Researcher: The target is a coiled coil domain-containing protein from Gemmatimonadota.

Target sequence: MDWKAKFQDVLTDLERERDELRVRMHLAKAEARDELAKLDEKLDELRFRAGAARTEAKSAMGEIGEAAGRLADEIREGYDRVRKTL

Starting binder: MSLRERYIAMFKRRGEGFRALRRRVEAAVAARPESEEREQRRGNGEVVFDLADEAVELAIRVARGIDDENLTELMRLFMRILDKLEQLAEILMS

Every structure and binding outcome here is computed, not measured.

Does R41F+I66M+L77K make the binder less effective?

Modeller: No, it is predicted to be about equally effective. Neither version settles convincingly on the target, leaving no contacts to interpret. The start remains the working design.

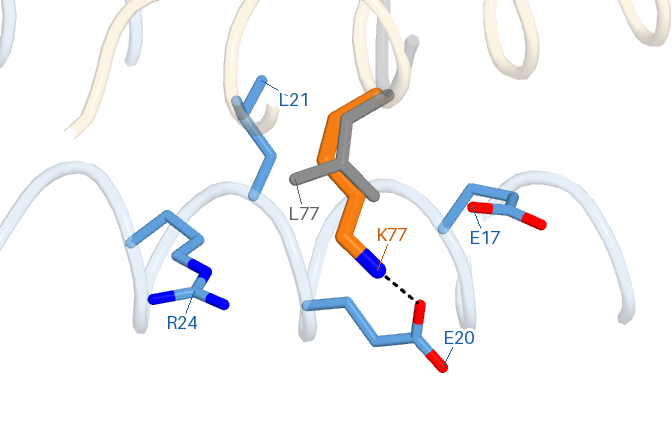
L77K near target Glu17, Glu20, Leu21 and Arg24, with the old side chain gray, the new orange and target residues blue. The close-ups each come from a single predicted structure, whose polar contacts are dashed; the discussion ignores those that don't recur across predictions.

Researcher: Is it a worse binder after N44T+L77V+F78G?

Modeller: No, predicted binding is about the same. Its placement is still uncertain, and the start stays.

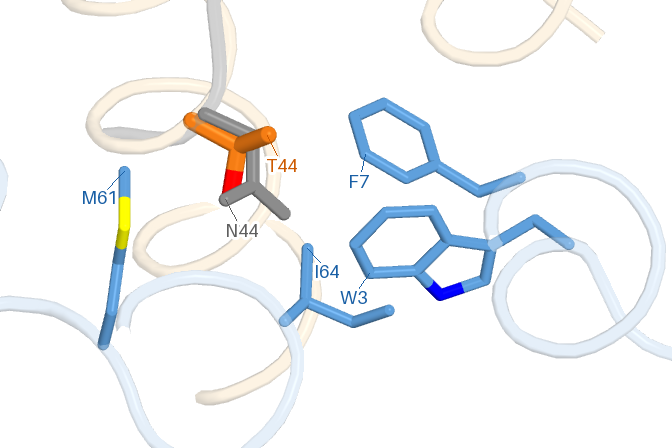
N44T near target Trp3 and Phe7, with the old binder overlaid on the new pose.

Researcher: Should N44L+L51T+G65T bind worse than the working design?

Modeller: No, it is expected to bind better and becomes the working design. The binder now docks clearly: its second helix sets Leu44 against target Trp3, Phe7, Arg49 and Ala50, and Thr51 against target Lys42 and Leu43. Thr65 makes no lasting contact. Leucine plausibly suits that aromatic patch better than polar asparagine, though no replacement is isolated.

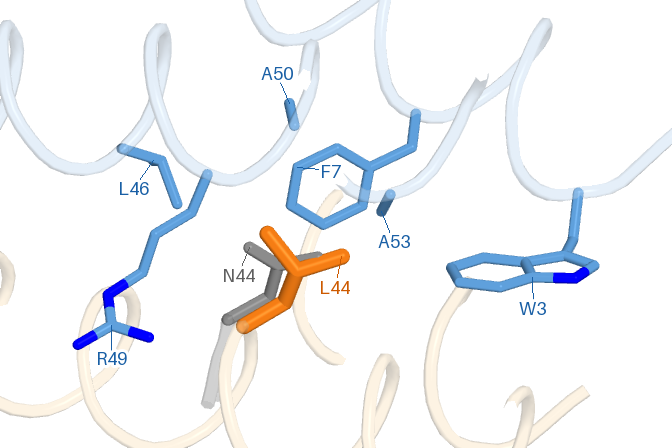
L44 after N44L, with target Trp3, Phe7, Arg49 and Ala50.

Researcher: Does N70D strengthen, weaken or preserve binding?

Modeller: It strengthens it, by this estimate, and is kept. Binder Asn70, in the third helix, touches target Ala28, while aspartate has no stable partner, so the contacts don't explain the gain.

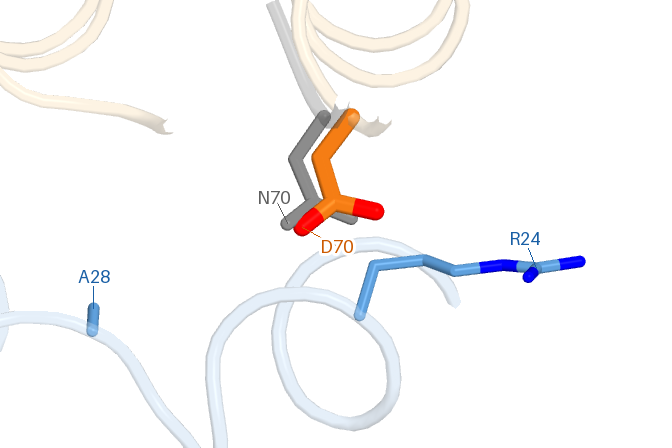
N70D near target Arg24 and Ala28.

Researcher: Is the binder improved by R41Q+T51S+L77F+Q87E?

Modeller: No, predicted binding is far worse, and the docking becomes unreliable. In the working design, Arg41 meets target Trp3, Thr51 meets target Lys42 and Leu43, Leu77 meets target Glu20, Leu21 and Arg24, and Gln87 grazes target Val10. Any of these replacements could be responsible.

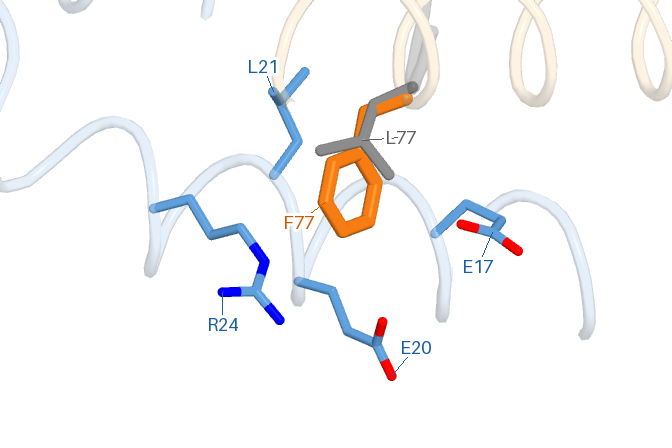
L77F near target Glu17, Glu20, Leu21 and Arg24.

Researcher: Does E37D+E54Q+I81L make it less effective?

Modeller: No, the prediction is more effective, and all three carry forward. Binder Glu54 lies near target Glu35, so neutral glutamine probably relieves repulsion; its packing shifts from target Lys38 to Lys42. Binder Glu57 also moves clear of that acid. Asp37 retains the hydrogen bond to target Trp3, while Leu81 keeps target Leu14 and Glu17 and exchanges Leu21 for Arg18.

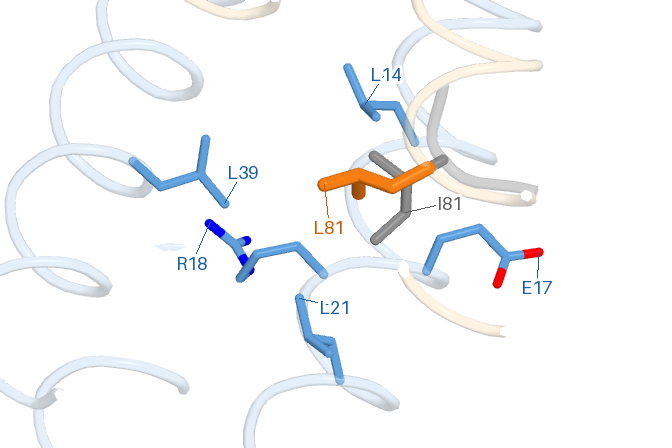
I81L near target Leu14, Glu17, Arg18 and Leu21.

Researcher: Is it worse after Q40F+R41W+V47Y+I91Q?

Modeller: Yes, far worse in the prediction, with no dependable placement. Phenylalanine cannot make binder Gln40's hydrogen bond to target Lys4. Larger rings may crowd the spots where Arg41 meets target Trp3 and Val47 meets target Glu45, Leu46 and Arg49. Polar glutamine also seems a poor substitute for Ile91 against target Trp3, Phe7 and Val10.

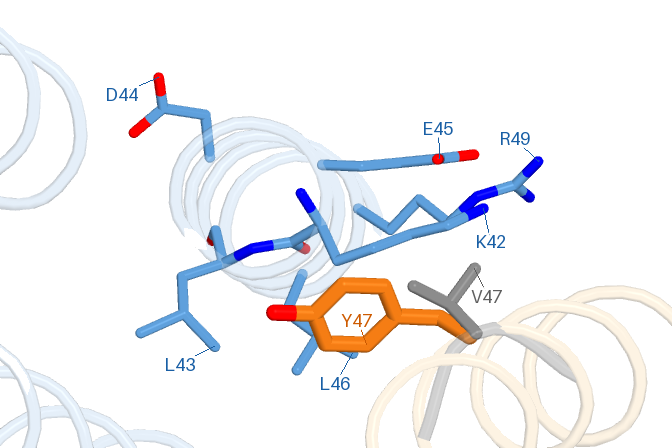
V47Y near target Glu45, Leu46 and Arg49, overlaid on the earlier pose.

Researcher: Should D50N bind worse than the working design?

Modeller: No, about the same is expected, so Asp50 stays. Both side chains only brush target Lys42, suggesting the charge matters little.

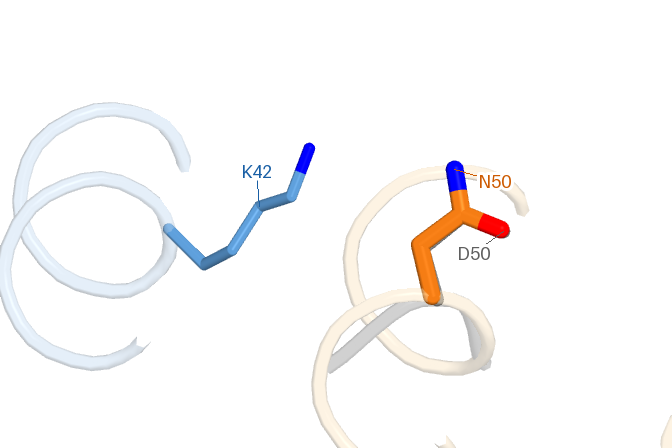
D50N near target Lys42.

Researcher: What is your estimate for E39A+L58A+F78L?

Modeller: It strengthens predicted binding and becomes the working design. Binder position 39 stays off the interface. Ala58 keeps target Glu35 but loses Leu36, and Leu78 only skims target Leu21, where phenylalanine rested. Smaller side chains may let the helices reseat: binder Thr51 gains target Leu43, and Gln54 gains target Lys38 and Leu39, although contacts with target Met25, Ala28 and Ala30 disappear.

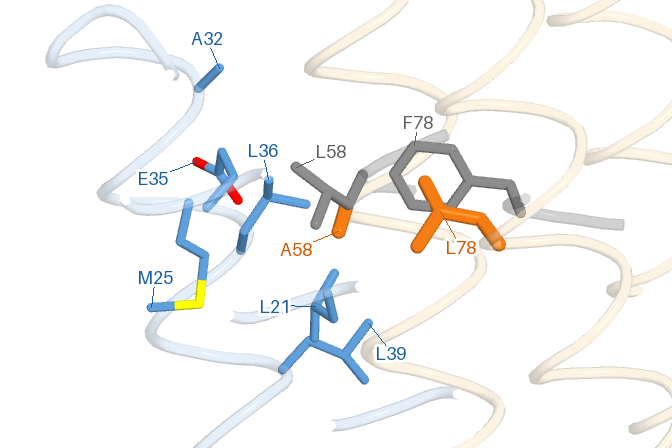
L58A and F78L near target Leu21, Glu35, Leu36 and Leu39.

Researcher: Does V47I+V48S+D50V+A55K improve it?

Modeller: No, modelled binding is far worse and the docking uncertain. Binder Val47 normally lies against target Glu45, Leu46 and Arg49, Val48 against target Phe7 and Leu46, and Ala55 against target Leu39; Asp50 is peripheral. Putting serine and lysine against those greasy residues is a likely cost.

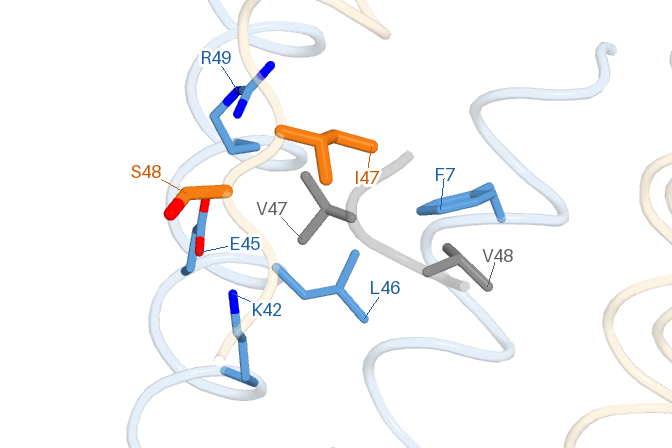
V47I and V48S near target Phe7, Leu46 and Arg49, overlaid on the earlier pose.

Researcher: Does L44M+I66V+R80M make it less effective?

Modeller: Yes, much less, as predicted. Met44 loses leucine's contact with target Trp3. Met80 still touches target Glu17 but cannot form arginine's salt bridges to Glu17 and Glu20. Loop residue Val66 just reaches target Leu27. New hydrogen bonds from binder Gln54 to target Glu35 apparently don't compensate.

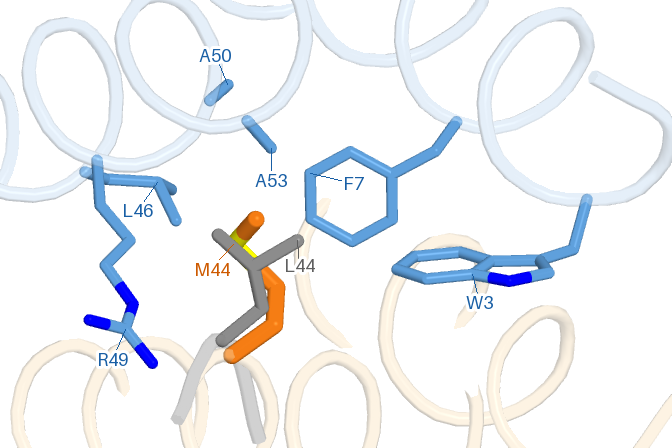
L44M near target Trp3, Phe7, Arg49 and Ala50.

Researcher: Is it worse after Q40E+G43V+E57K+D70Y?

Modeller: No, it is predicted to bind better, and these replacements are kept. Glu40 turns a hydrogen bond with target Lys4 into a salt bridge. Lys57 reaches target Glu35, a better charge match than glutamate, and binder Gln54 hydrogen-bonds there too. Tyr70 rests on target Leu27, whereas aspartate grazed target Arg24. Val43, like glycine, hardly meets target Arg49. Their separate contributions are unknown.

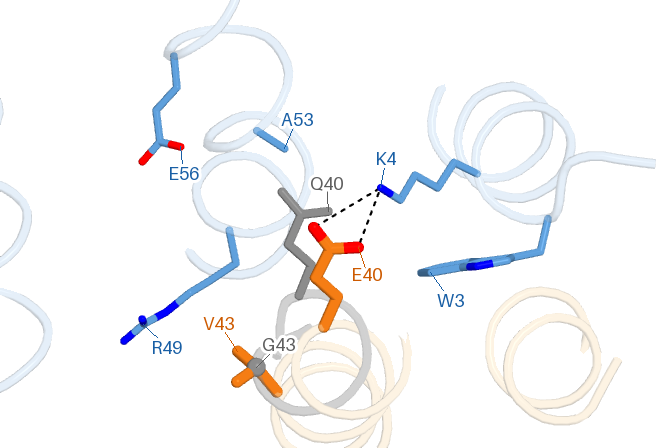
Q40E and G43V near target Trp3, Lys4 and Arg49.

Researcher: Should E46S bind worse than the working design?

Modeller: No, it should bind about the same, by prediction. Neither side chain holds on to the target, and Glu46 stays.

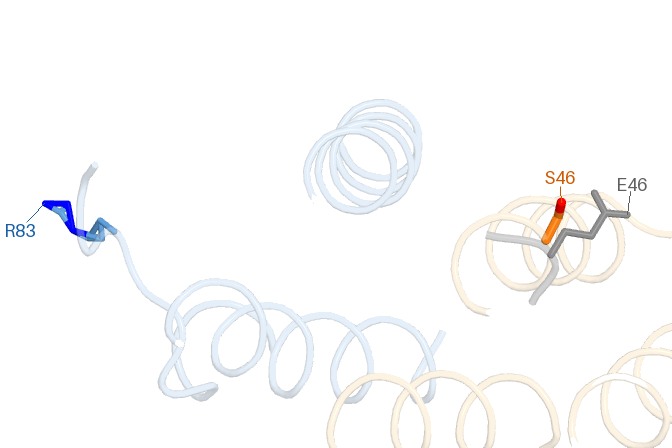
E46S with target Arg83.

Researcher: Does V62L strengthen, weaken or preserve binding?

Modeller: It preserves it, by this estimate. The longer side chain trades target Leu36 for Ala28 and Ala32, seemingly an even exchange. Val62 stays.

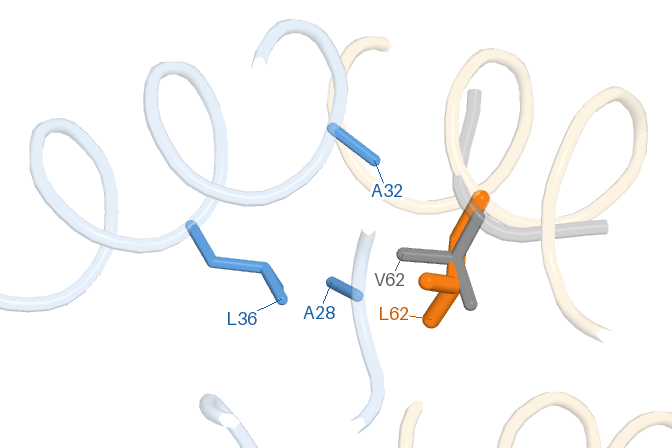
V62L near target Ala28, Ala32 and Leu36.

Researcher: Is the binder improved by D37E?

Modeller: It appears not; predicted binding holds level. Either acid hydrogen-bonds to target Trp3. Glutamate adds packing there, but binder Val48 loses target Phe7, and Arg80 its salt bridge to target Glu20. Asp37 stays.

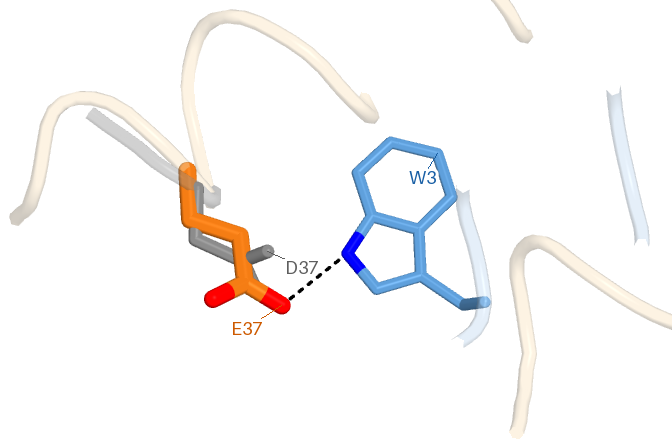
D37E beside target Trp3, with the old binder overlaid on the new pose.

Researcher: Does E73R+L77F+L88V make it less effective?

Modeller: Yes, far less in the model. Arg73 replaces a salt bridge to target Arg24 with likely repulsion. Shorter Val88 keeps target Phe7 and Val10 but loses Leu11. Phe77 retains leucine's contacts and adds target Arg24; both variants carrying it fare badly, but neither isolates it.

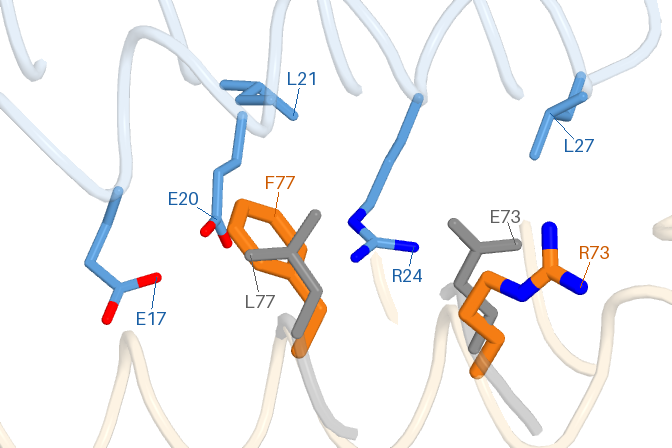
L77F and E73R near target Glu17, Glu20, Leu21 and Arg24.

Researcher: Is it worse after V62A+Y70D+L77I+L92K?

Modeller: Yes, predicted binding is worse. Ala62 loses target Leu36 and only grazes Ala32, while Ile77 shifts from target Glu17 toward Arg24. Asp70 still meets target Leu27, and Lys92 target Trp3 and Phe7, but charged groups probably suit those nonpolar surfaces less well than tyrosine and leucine.

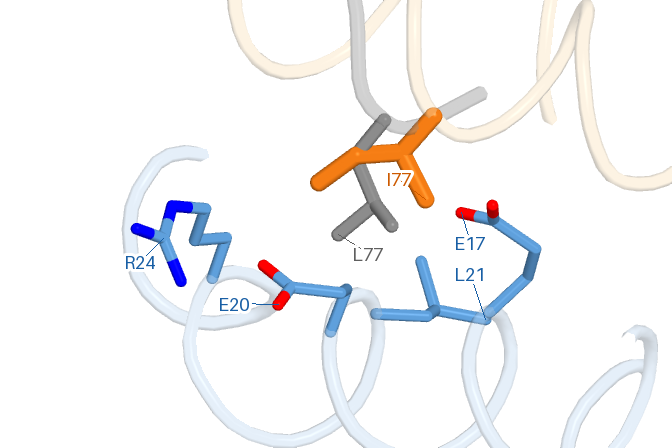
L77I near target Glu17, Glu20, Leu21 and Arg24.

Researcher: Which design is best overall?

Modeller: The working design reached with Q40E+G43V+E57K+D70Y. It is predicted to bind far better than the start, with a well-defined interface.

Final binder: MSLRERYIAMFKRRGEGFRALRRRVEAAVAARPESEDRAERRVLGEVVFDTADQAVKAAIRVARTIDDEYLTELMRLLMRLLDKLEQLAEILMS

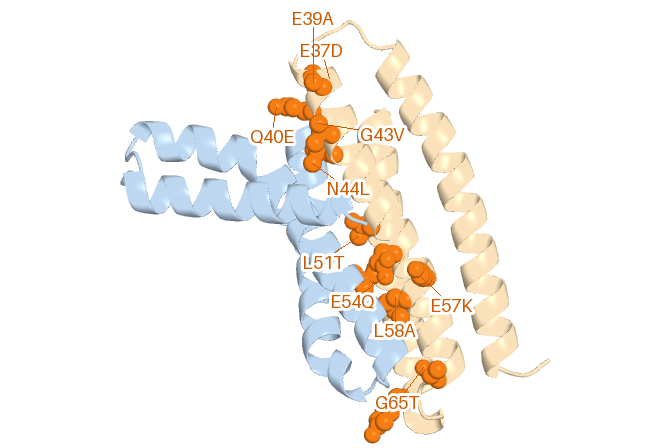
The final complex, target pale blue and binder pale orange, with side chains that differ from the start as orange spheres.

Researcher: What does this target want from a binder?

Modeller: The predictions favor a nonpolar core carried by the binder's second and third helices. Leu44, Val48, Leu88, Ile91 and Leu92 cover the target patch around Trp3, Phe7 and Val10. Leu77, Leu81 and Leu85 follow target Leu14 and Leu21. Compact Val47, Thr51, Ala55 and Ala58 fit along the target from Leu46 to Leu36, and Tyr70 covers target Leu27.

At the edges, they favor complementary polar groups. Binder acids at 37, 40 and 73 meet target Trp3, Lys4 and Arg24 respectively. Binder Arg80 pairs with target Glu17 and Glu20, and Lys84 with target Asp13. Near target Glu35, they prefer Gln54 and Lys57 to acids. Binder positions 46 and 50 tolerate the replacements tried.

They suggest avoiding like charges face to face, polar replacements in the core and large rings at binder positions 47 and 77, though these cautions come from replacements made in groups.